Biochemist: What surface does this minibinder cover on the ZP domain-containing protein from an unclassified Anaerocolumna?

Target: MNTGIDVVAAFNPIGDIRPVYVRIEDENHVLKTCKIENVTNKKTEKYSGINAVLFSCSVQYDSQTKEIRLRFYCDSHKWVLVI

Starting binder: NPMPPVFVVETPDVGATIISIRDPDDLRRVAAEVFPKLGDSREDEIVREALRAAERVAAEARQ

Modelled complex:
């Protein structure tokens, strides 16, 4: 299921992109802003003909470090959570 | 047809901050949650300024 998410990201002038905050729903459907602690992998891809970047990240979530994957669509600046 | 707002805030000599918040009414809440997590680094200052700028643009669009 393609689920759009809220992300704050930084780009440098040479095209290096880094997500820094992500909002994730808890069990009560409350969005929590989580700091991304590490980006452990970054892969550029063409997803259905669209330029995208797949990020593997660790975040602090509910007192635990959790690994998540995010896909960033370069043309639309949309982010989705990849399970 | 959803149209999530995306704010691109350019910072000279550094790059840009892209704020992809699906509901612009959440920007104030996002800023309130992010600001306490920010320190004094250059990146943190840029993120703070970017969120403030996005809040101003969203507020103007709503009037």

Structural biologist: An exposed strand edge and its flanks. The binder's second strand pairs with target Val7, Ala9 and Phe11, while its first helix covers target Tyr21 and Arg23. All structures and outcomes here are computed predictions, untested by experiment.

Biochemist: With the start as our reference, how do binder edits Gly15 to Asn and Ile18 to Phe fare?

Structural biologist: On the pairing strand, Gly15 grazes target Asn12, and Ile18 rests against target Phe11 and His77. The model rates binding far less likely and cannot place the binder confidently. Phenylalanine may crowd that site.

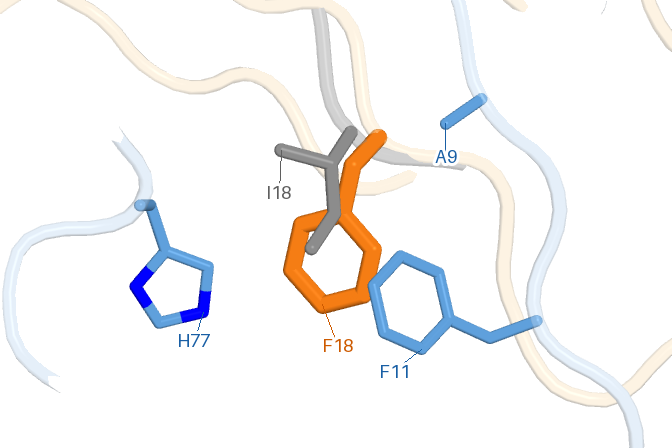
Ile18 to Phe beside target Ala9, Phe11 and His77, with the old side chain gray, the new orange and target residues blue. Dashes in these pictures mark polar contacts in a single prediction; the text follows the consensus of the predictions, so the two can differ.

Biochemist: Gly15 to Leu, Arg22 to Glu and Asp26 to Val?

Structural biologist: Gly15 makes little contact, but loop residue Arg22 forms a salt bridge with target Asp6, and helical Asp26 with target Arg23. Predicted binding is far less likely, with no dependable pose, plausibly because those charge pairs are broken.

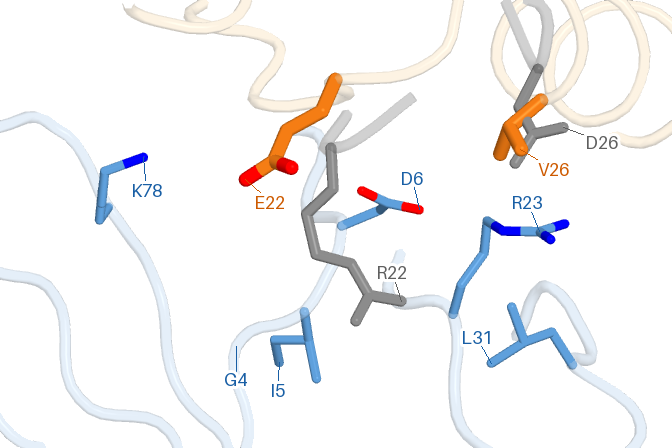
Arg22 to Glu and Asp26 to Val near target Asp6 and Arg23.

Biochemist: Ile19 to Val with Glu43 to Phe?

Structural biologist: Strand residue Ile19 brushes target Val7 and Val8; Glu43, on the second helix, pairs with target Arg18. This variant is much less likely to bind, by the model. Its placement is uncertain, but phenylalanine cannot replace a salt bridge.

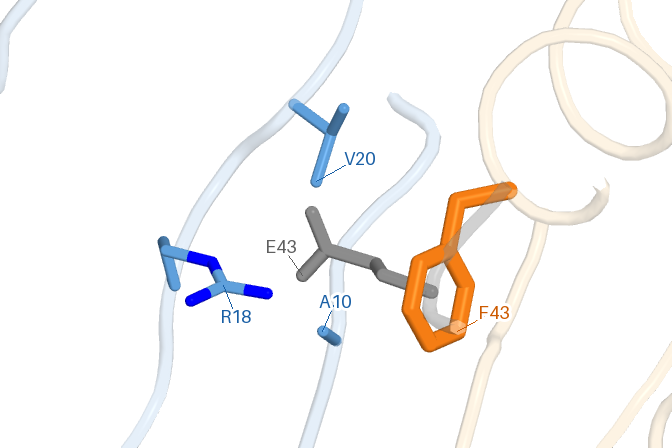
Glu43 to Phe near target Arg18 and Val20.

Biochemist: And Ile19 to Tyr with Glu43 to Trp?

Structural biologist: The same contacts are at stake, and the modelled chance of binding falls steeply. No reliable pose emerges; added bulk or lost charge could be responsible.

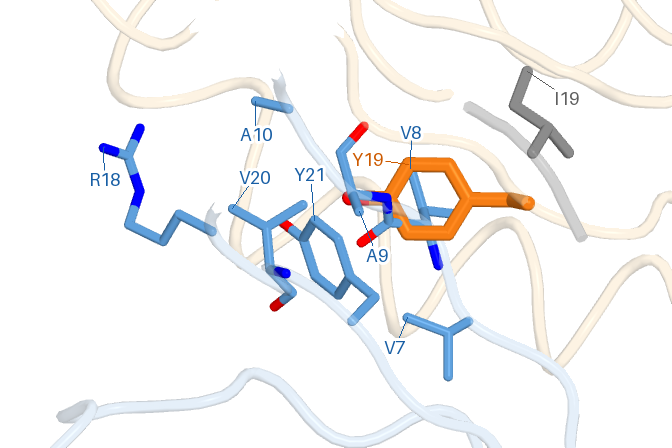
Ile19 to Tyr, overlaid on the reference pose, near target Val8 and Tyr21.

Biochemist: Ile21 to Leu, Asp26 to Lys and Leu38 to Lys?

Structural biologist: The originals meet target Asp6, Arg23 and Tyr21, respectively. The model finds binding far less likely, leaving contacts unresolved. Binder Lys26 may repel the arginine that aspartate attracts.

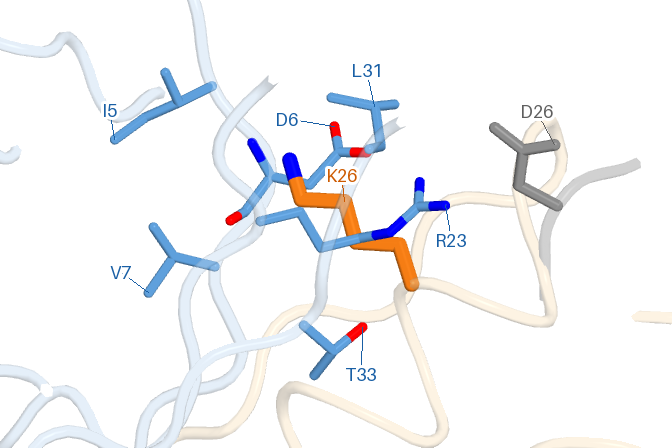
Asp26 to Lys, overlaid on the reference pose, near target Asp6 and Arg23.

Biochemist: What about Ile18 to Val, Ser20 to Ala and Asp26 to Asn?

Structural biologist: Ile18 touches target His77, whose backbone hydrogen-bonds to binder Ser20; Asp26 pairs with target Arg23. Binding is predicted to be less likely. Strand pairing survives and Asn26 hydrogen-bonds to target Asp6 and Arg23, but the salt bridge and those His77 contacts disappear, which may explain the decline.

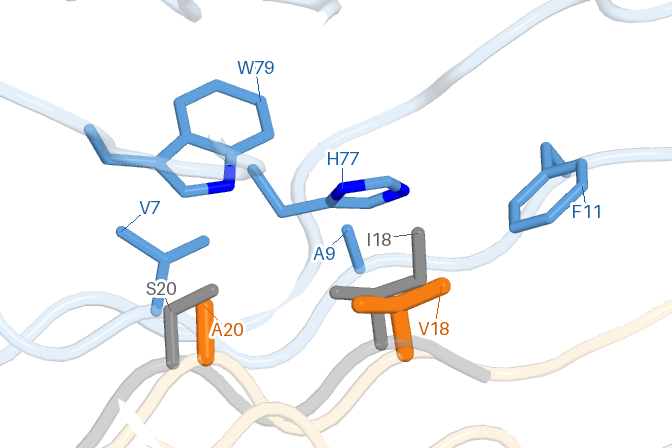
Ile18 to Val and Ser20 to Ala near target Phe11 and His77.

Biochemist: Ser20 to Ile with Ile21 to Gly?

Structural biologist: Ser20 bonds to target Val7 and His77, and Ile21 leans on target Asp6. The model makes this far less likely to bind, without a clear pose. Isoleucine lacks the hydroxyl, and glycine may loosen the strand.

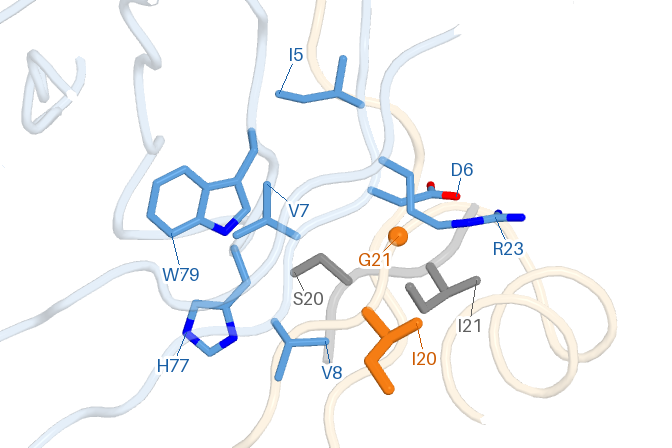
Ser20 to Ile and Ile21 to Gly, overlaid on the reference pose, near target Asp6 and His77.

Biochemist: Arg29 to Lys and Val47 to Gln?

Structural biologist: Both are helical: Arg29 lies near the like-charged target Arg23, and Val47 skims target Val8 and Tyr21. Binding becomes much less likely in the model, and placement doubtful. Polar glutamine may suit that hydrophobic patch poorly.

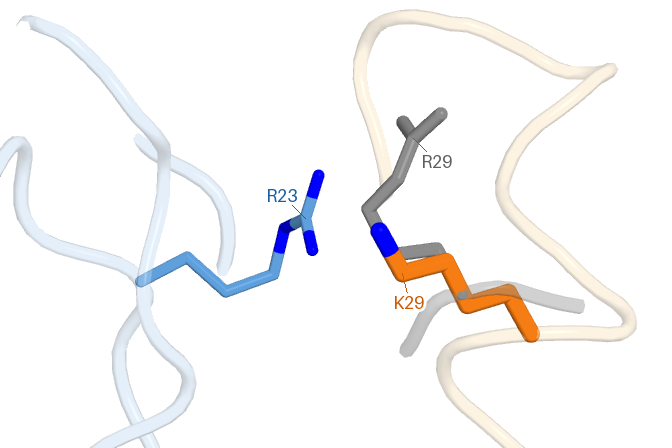
Arg29 to Lys beside target Arg23.

Biochemist: Ser20 to Glu with Glu33 to Ser?

Structural biologist: Ser20 bonds to the target's His77 backbone, and Glu33, on the first helix, to target Thr33. Predicted binding is far less likely, with no trustworthy pose. Glutamate may be too long for the former site, serine too short for the latter.

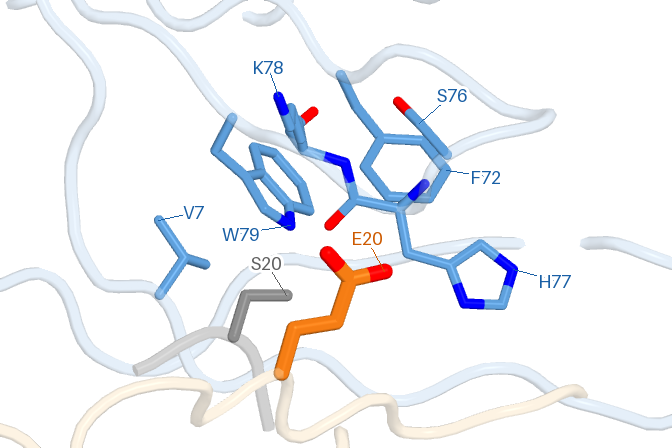
Ser20 to Glu, overlaid on the reference pose, near target His77 and Trp79.

Biochemist: Gly15 to Phe and Arg29 to Phe?

Structural biologist: Gly15 lightly touches target Phe11 through Pro13, and Arg29 neighbors target Arg23. By the model, binding is about equally likely, so the reference stays. Phe15 settles against target Asn12, while Phe29 finds no steady partner, suggesting neither original residue is essential.

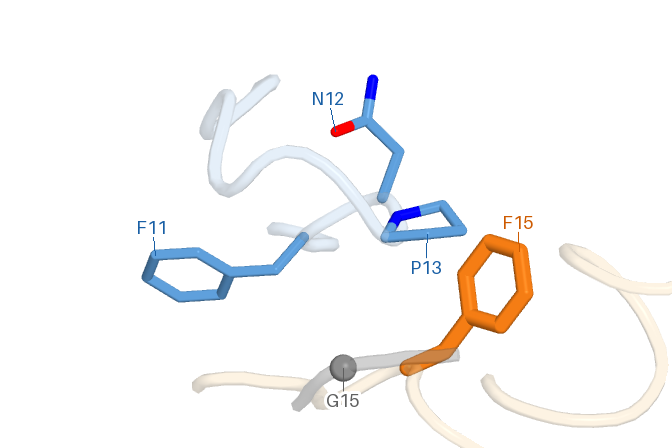
Gly15 to Phe beside target Phe11, Asn12 and Pro13.

Biochemist: Ala16 to Lys with Ser20 to Thr?

Structural biologist: Their backbones pair with target Phe11 and Val7, and Ser20 also bonds to target His77. This design is more likely to bind, by the model, and becomes the reference. Those bonds persist, while Lys16 adds packing against target Phe11 and Thr20 against target Trp79. Threonine keeps the hydroxyl and adds a methyl, though either edit could drive the gain.

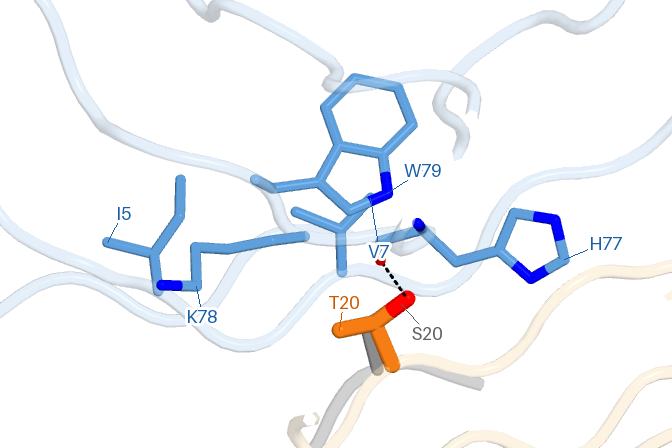
Ser20 to Thr near target Val7, His77 and Trp79.

Biochemist: Ile18 to Val and Lys37 to Met?

Structural biologist: Ile18 contacts target Phe11 and His77; helical Lys37 lies against target Tyr21. The predicted likelihood of binding drops sharply. Without a credible pose, contacts cannot explain why.

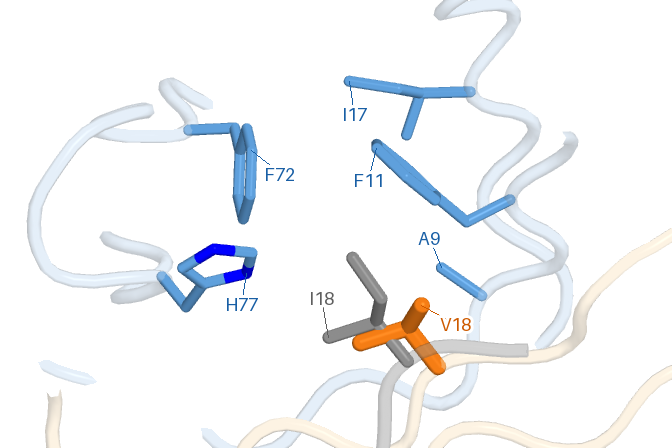
Ile18 to Val near target Phe11 and His77.

Biochemist: Ile19 to Met, Ile21 to Glu and Arg29 to Phe?

Structural biologist: The isoleucines rest on target Val8 and Asp6, while Arg29 hardly reaches target Arg23. The model judges binding far less likely and settles on no pose. Glu21 might repel target Asp6; Phe29, tolerated in an earlier round, seems less suspect.

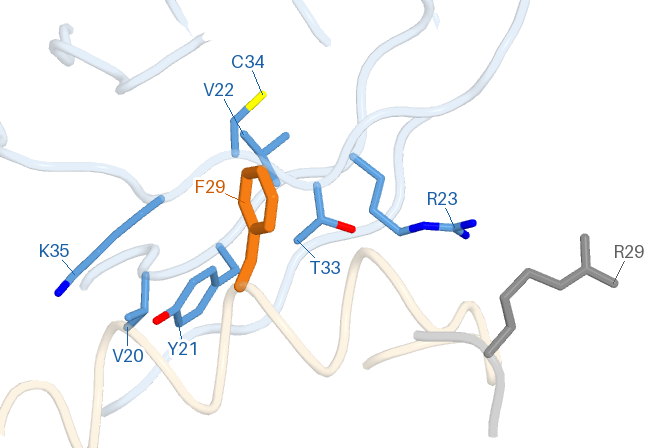
Arg29 to Phe, overlaid on the reference pose, near target Arg23 and Thr33.

Biochemist: Val6 to Glu with Thr17 to Lys?

Structural biologist: Val6, on the first strand, touches target His77, and Thr17 skirts target Val8 through Phe11. Modelled binding is much less likely, and the geometry uncertain. These largely nonpolar surroundings may disfavor new charges.

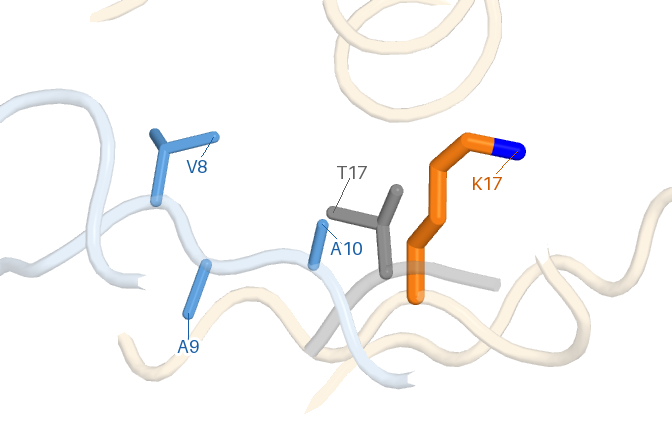
Thr17 to Lys beside target Val8, Ala9 and Ala10.

Biochemist: Met3 to Asn and Asp44 to Tyr?

Structural biologist: Loop residue Met3 grazes target Ser76; helical Asp44 forms a salt bridge with target Lys35. The prediction is far less likely binding, with no firm placement, perhaps from losing that bridge.

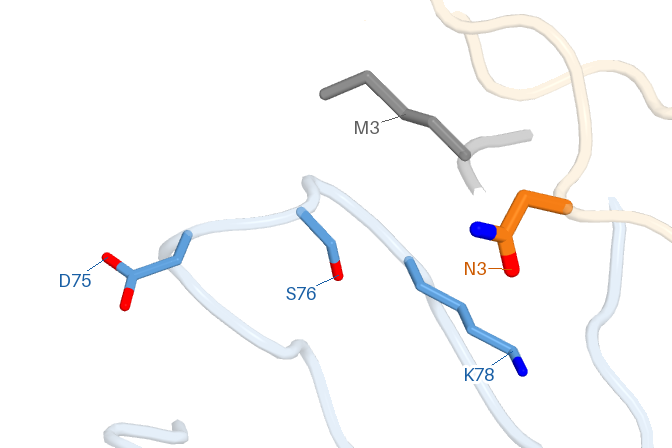
Met3 to Asn near target Ser76 and Lys78.

Biochemist: Pro4 to Asp with Ile18 to Leu?

Structural biologist: Pro4 meets target Lys78, and Ile18 target Phe11 and His77. Binding comes out far less likely in the model, with contacts undetermined. Losing proline's rigidity or isoleucine's strand-favoring beta branch could matter.

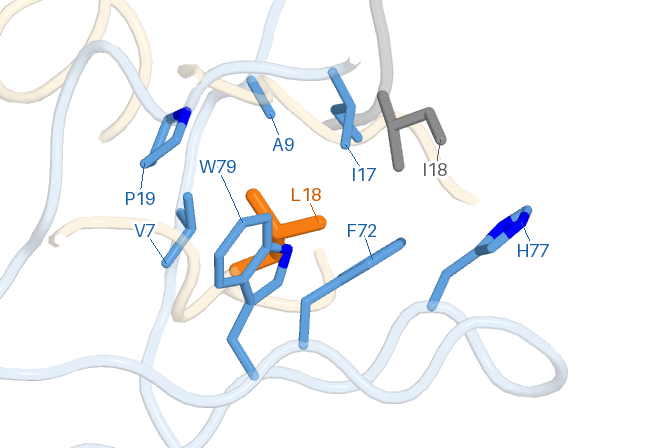
Ile18 to Leu, overlaid on the reference pose, near target Ala9 and His77.

Biochemist: Val14 to Gly, Thr17 to Ile and Ile18 to Val?

Structural biologist: Val14 has no steady partner, Thr17 only brushes the target strand, and Ile18 contacts target Phe11 and His77. The model rates binding more likely, making this the reference. Ile17 now packs against target Ala10, a plausible hydrophobic gain, Gly14 grazes target Pro13, and Val18 keeps isoleucine's contacts. Val18 also appears in unfavorable rounds, so its own effect is unclear.

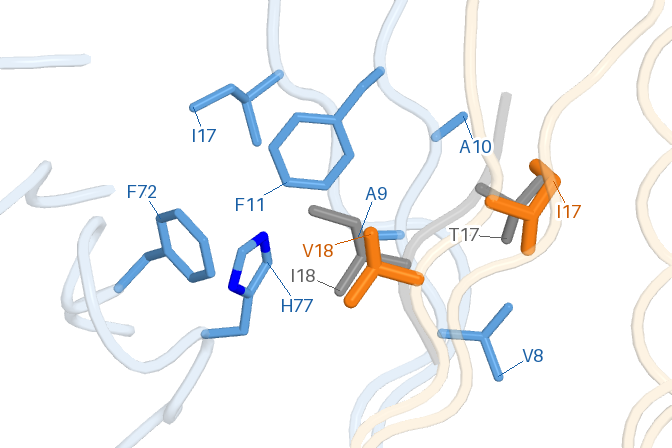
Ile18 to Val and Thr17 to Ile near target Ala10, Phe11 and His77.

Biochemist: Ile21 to Ala and Lys37 to Arg?

Structural biologist: Ile21 leans on target Asp6, Lys37 on target Tyr21 and Thr33. This is less likely to bind, by the model. Arg37 bonds to the target's Thr33 backbone but leaves Tyr21, Ala21 scarcely reaches target Asp6, and binder Thr20 loses its bond to target His77. The losses apparently outweigh the gains.

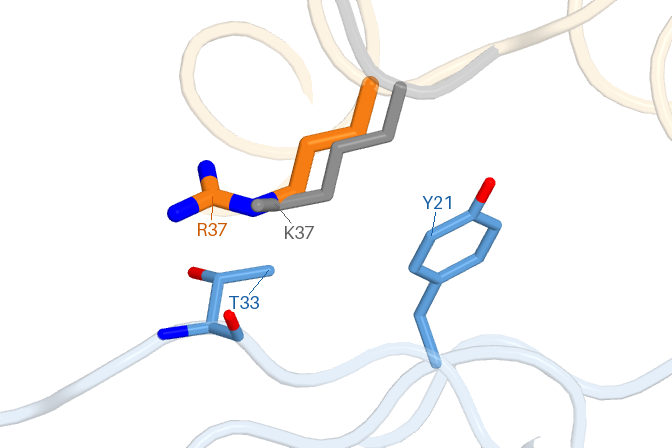
Lys37 to Arg beside target Tyr21 and Thr33.

Biochemist: Glu33 to Asp with Val47 to Ile?

Structural biologist: Glu33 engages target Arg23 and Thr33, while Val47 skims target Val8 and Tyr21. Predicted binding becomes more likely, and both edits are kept. Asp33 retains target Thr33 but gives up the salt bridge; Ile47 packs against target Val20 and Tyr21, possibly filling that patch better.

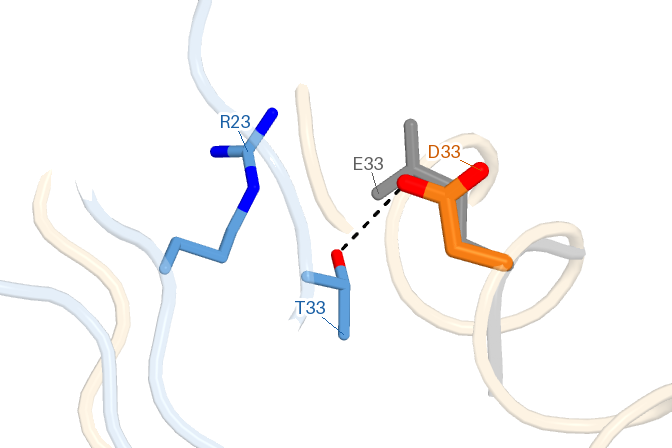
Glu33 to Asp near target Arg23 and Thr33.

Biochemist: Which design is best overall?

Structural biologist: That one, which the model finds far more likely to bind than the start. It carries Gly14, Lys16, Ile17, Val18, Thr20, Asp33 and Ile47.

Final binder: NPMPPVFVVETPDGGKIVITIRDPDDLRRVAADVFPKLGDSREDEIIREALRAAERVAAEARQ

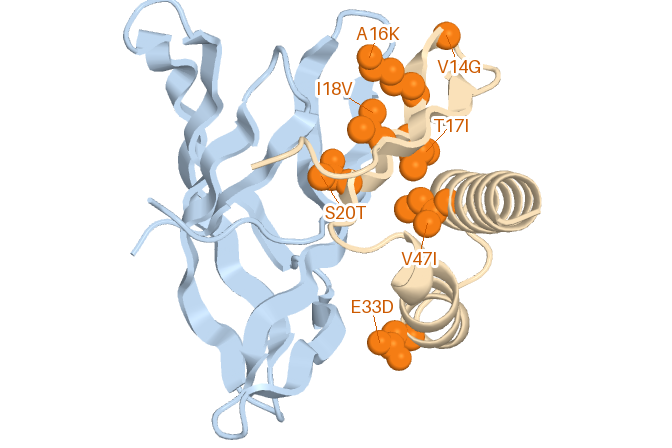
The final complex, with target pale blue, binder pale orange and side chains changed from the start as orange spheres.

Biochemist: So what does this target want?

Structural biologist: The predictions favor a strand pairing through binder positions 16, 18 and 20, with beta-branched hydrophobic residues at 17 to 19 and a small hydroxyl-bearing side chain at 20, beside target His77 and Trp79. They favor keeping binder Arg22, Asp26 and Glu43 opposite target Asp6, Arg23 and Arg18, a hydrogen-bond partner at 33 for target Thr33, and aliphatic packing from binder 34, 37, 38 and 47 around target Tyr21. They disfavor designs that break those charge pairs, put aromatic rings at 18 or 19, or shrink Ile21. Since every round combines edits, these individual preferences remain inferences.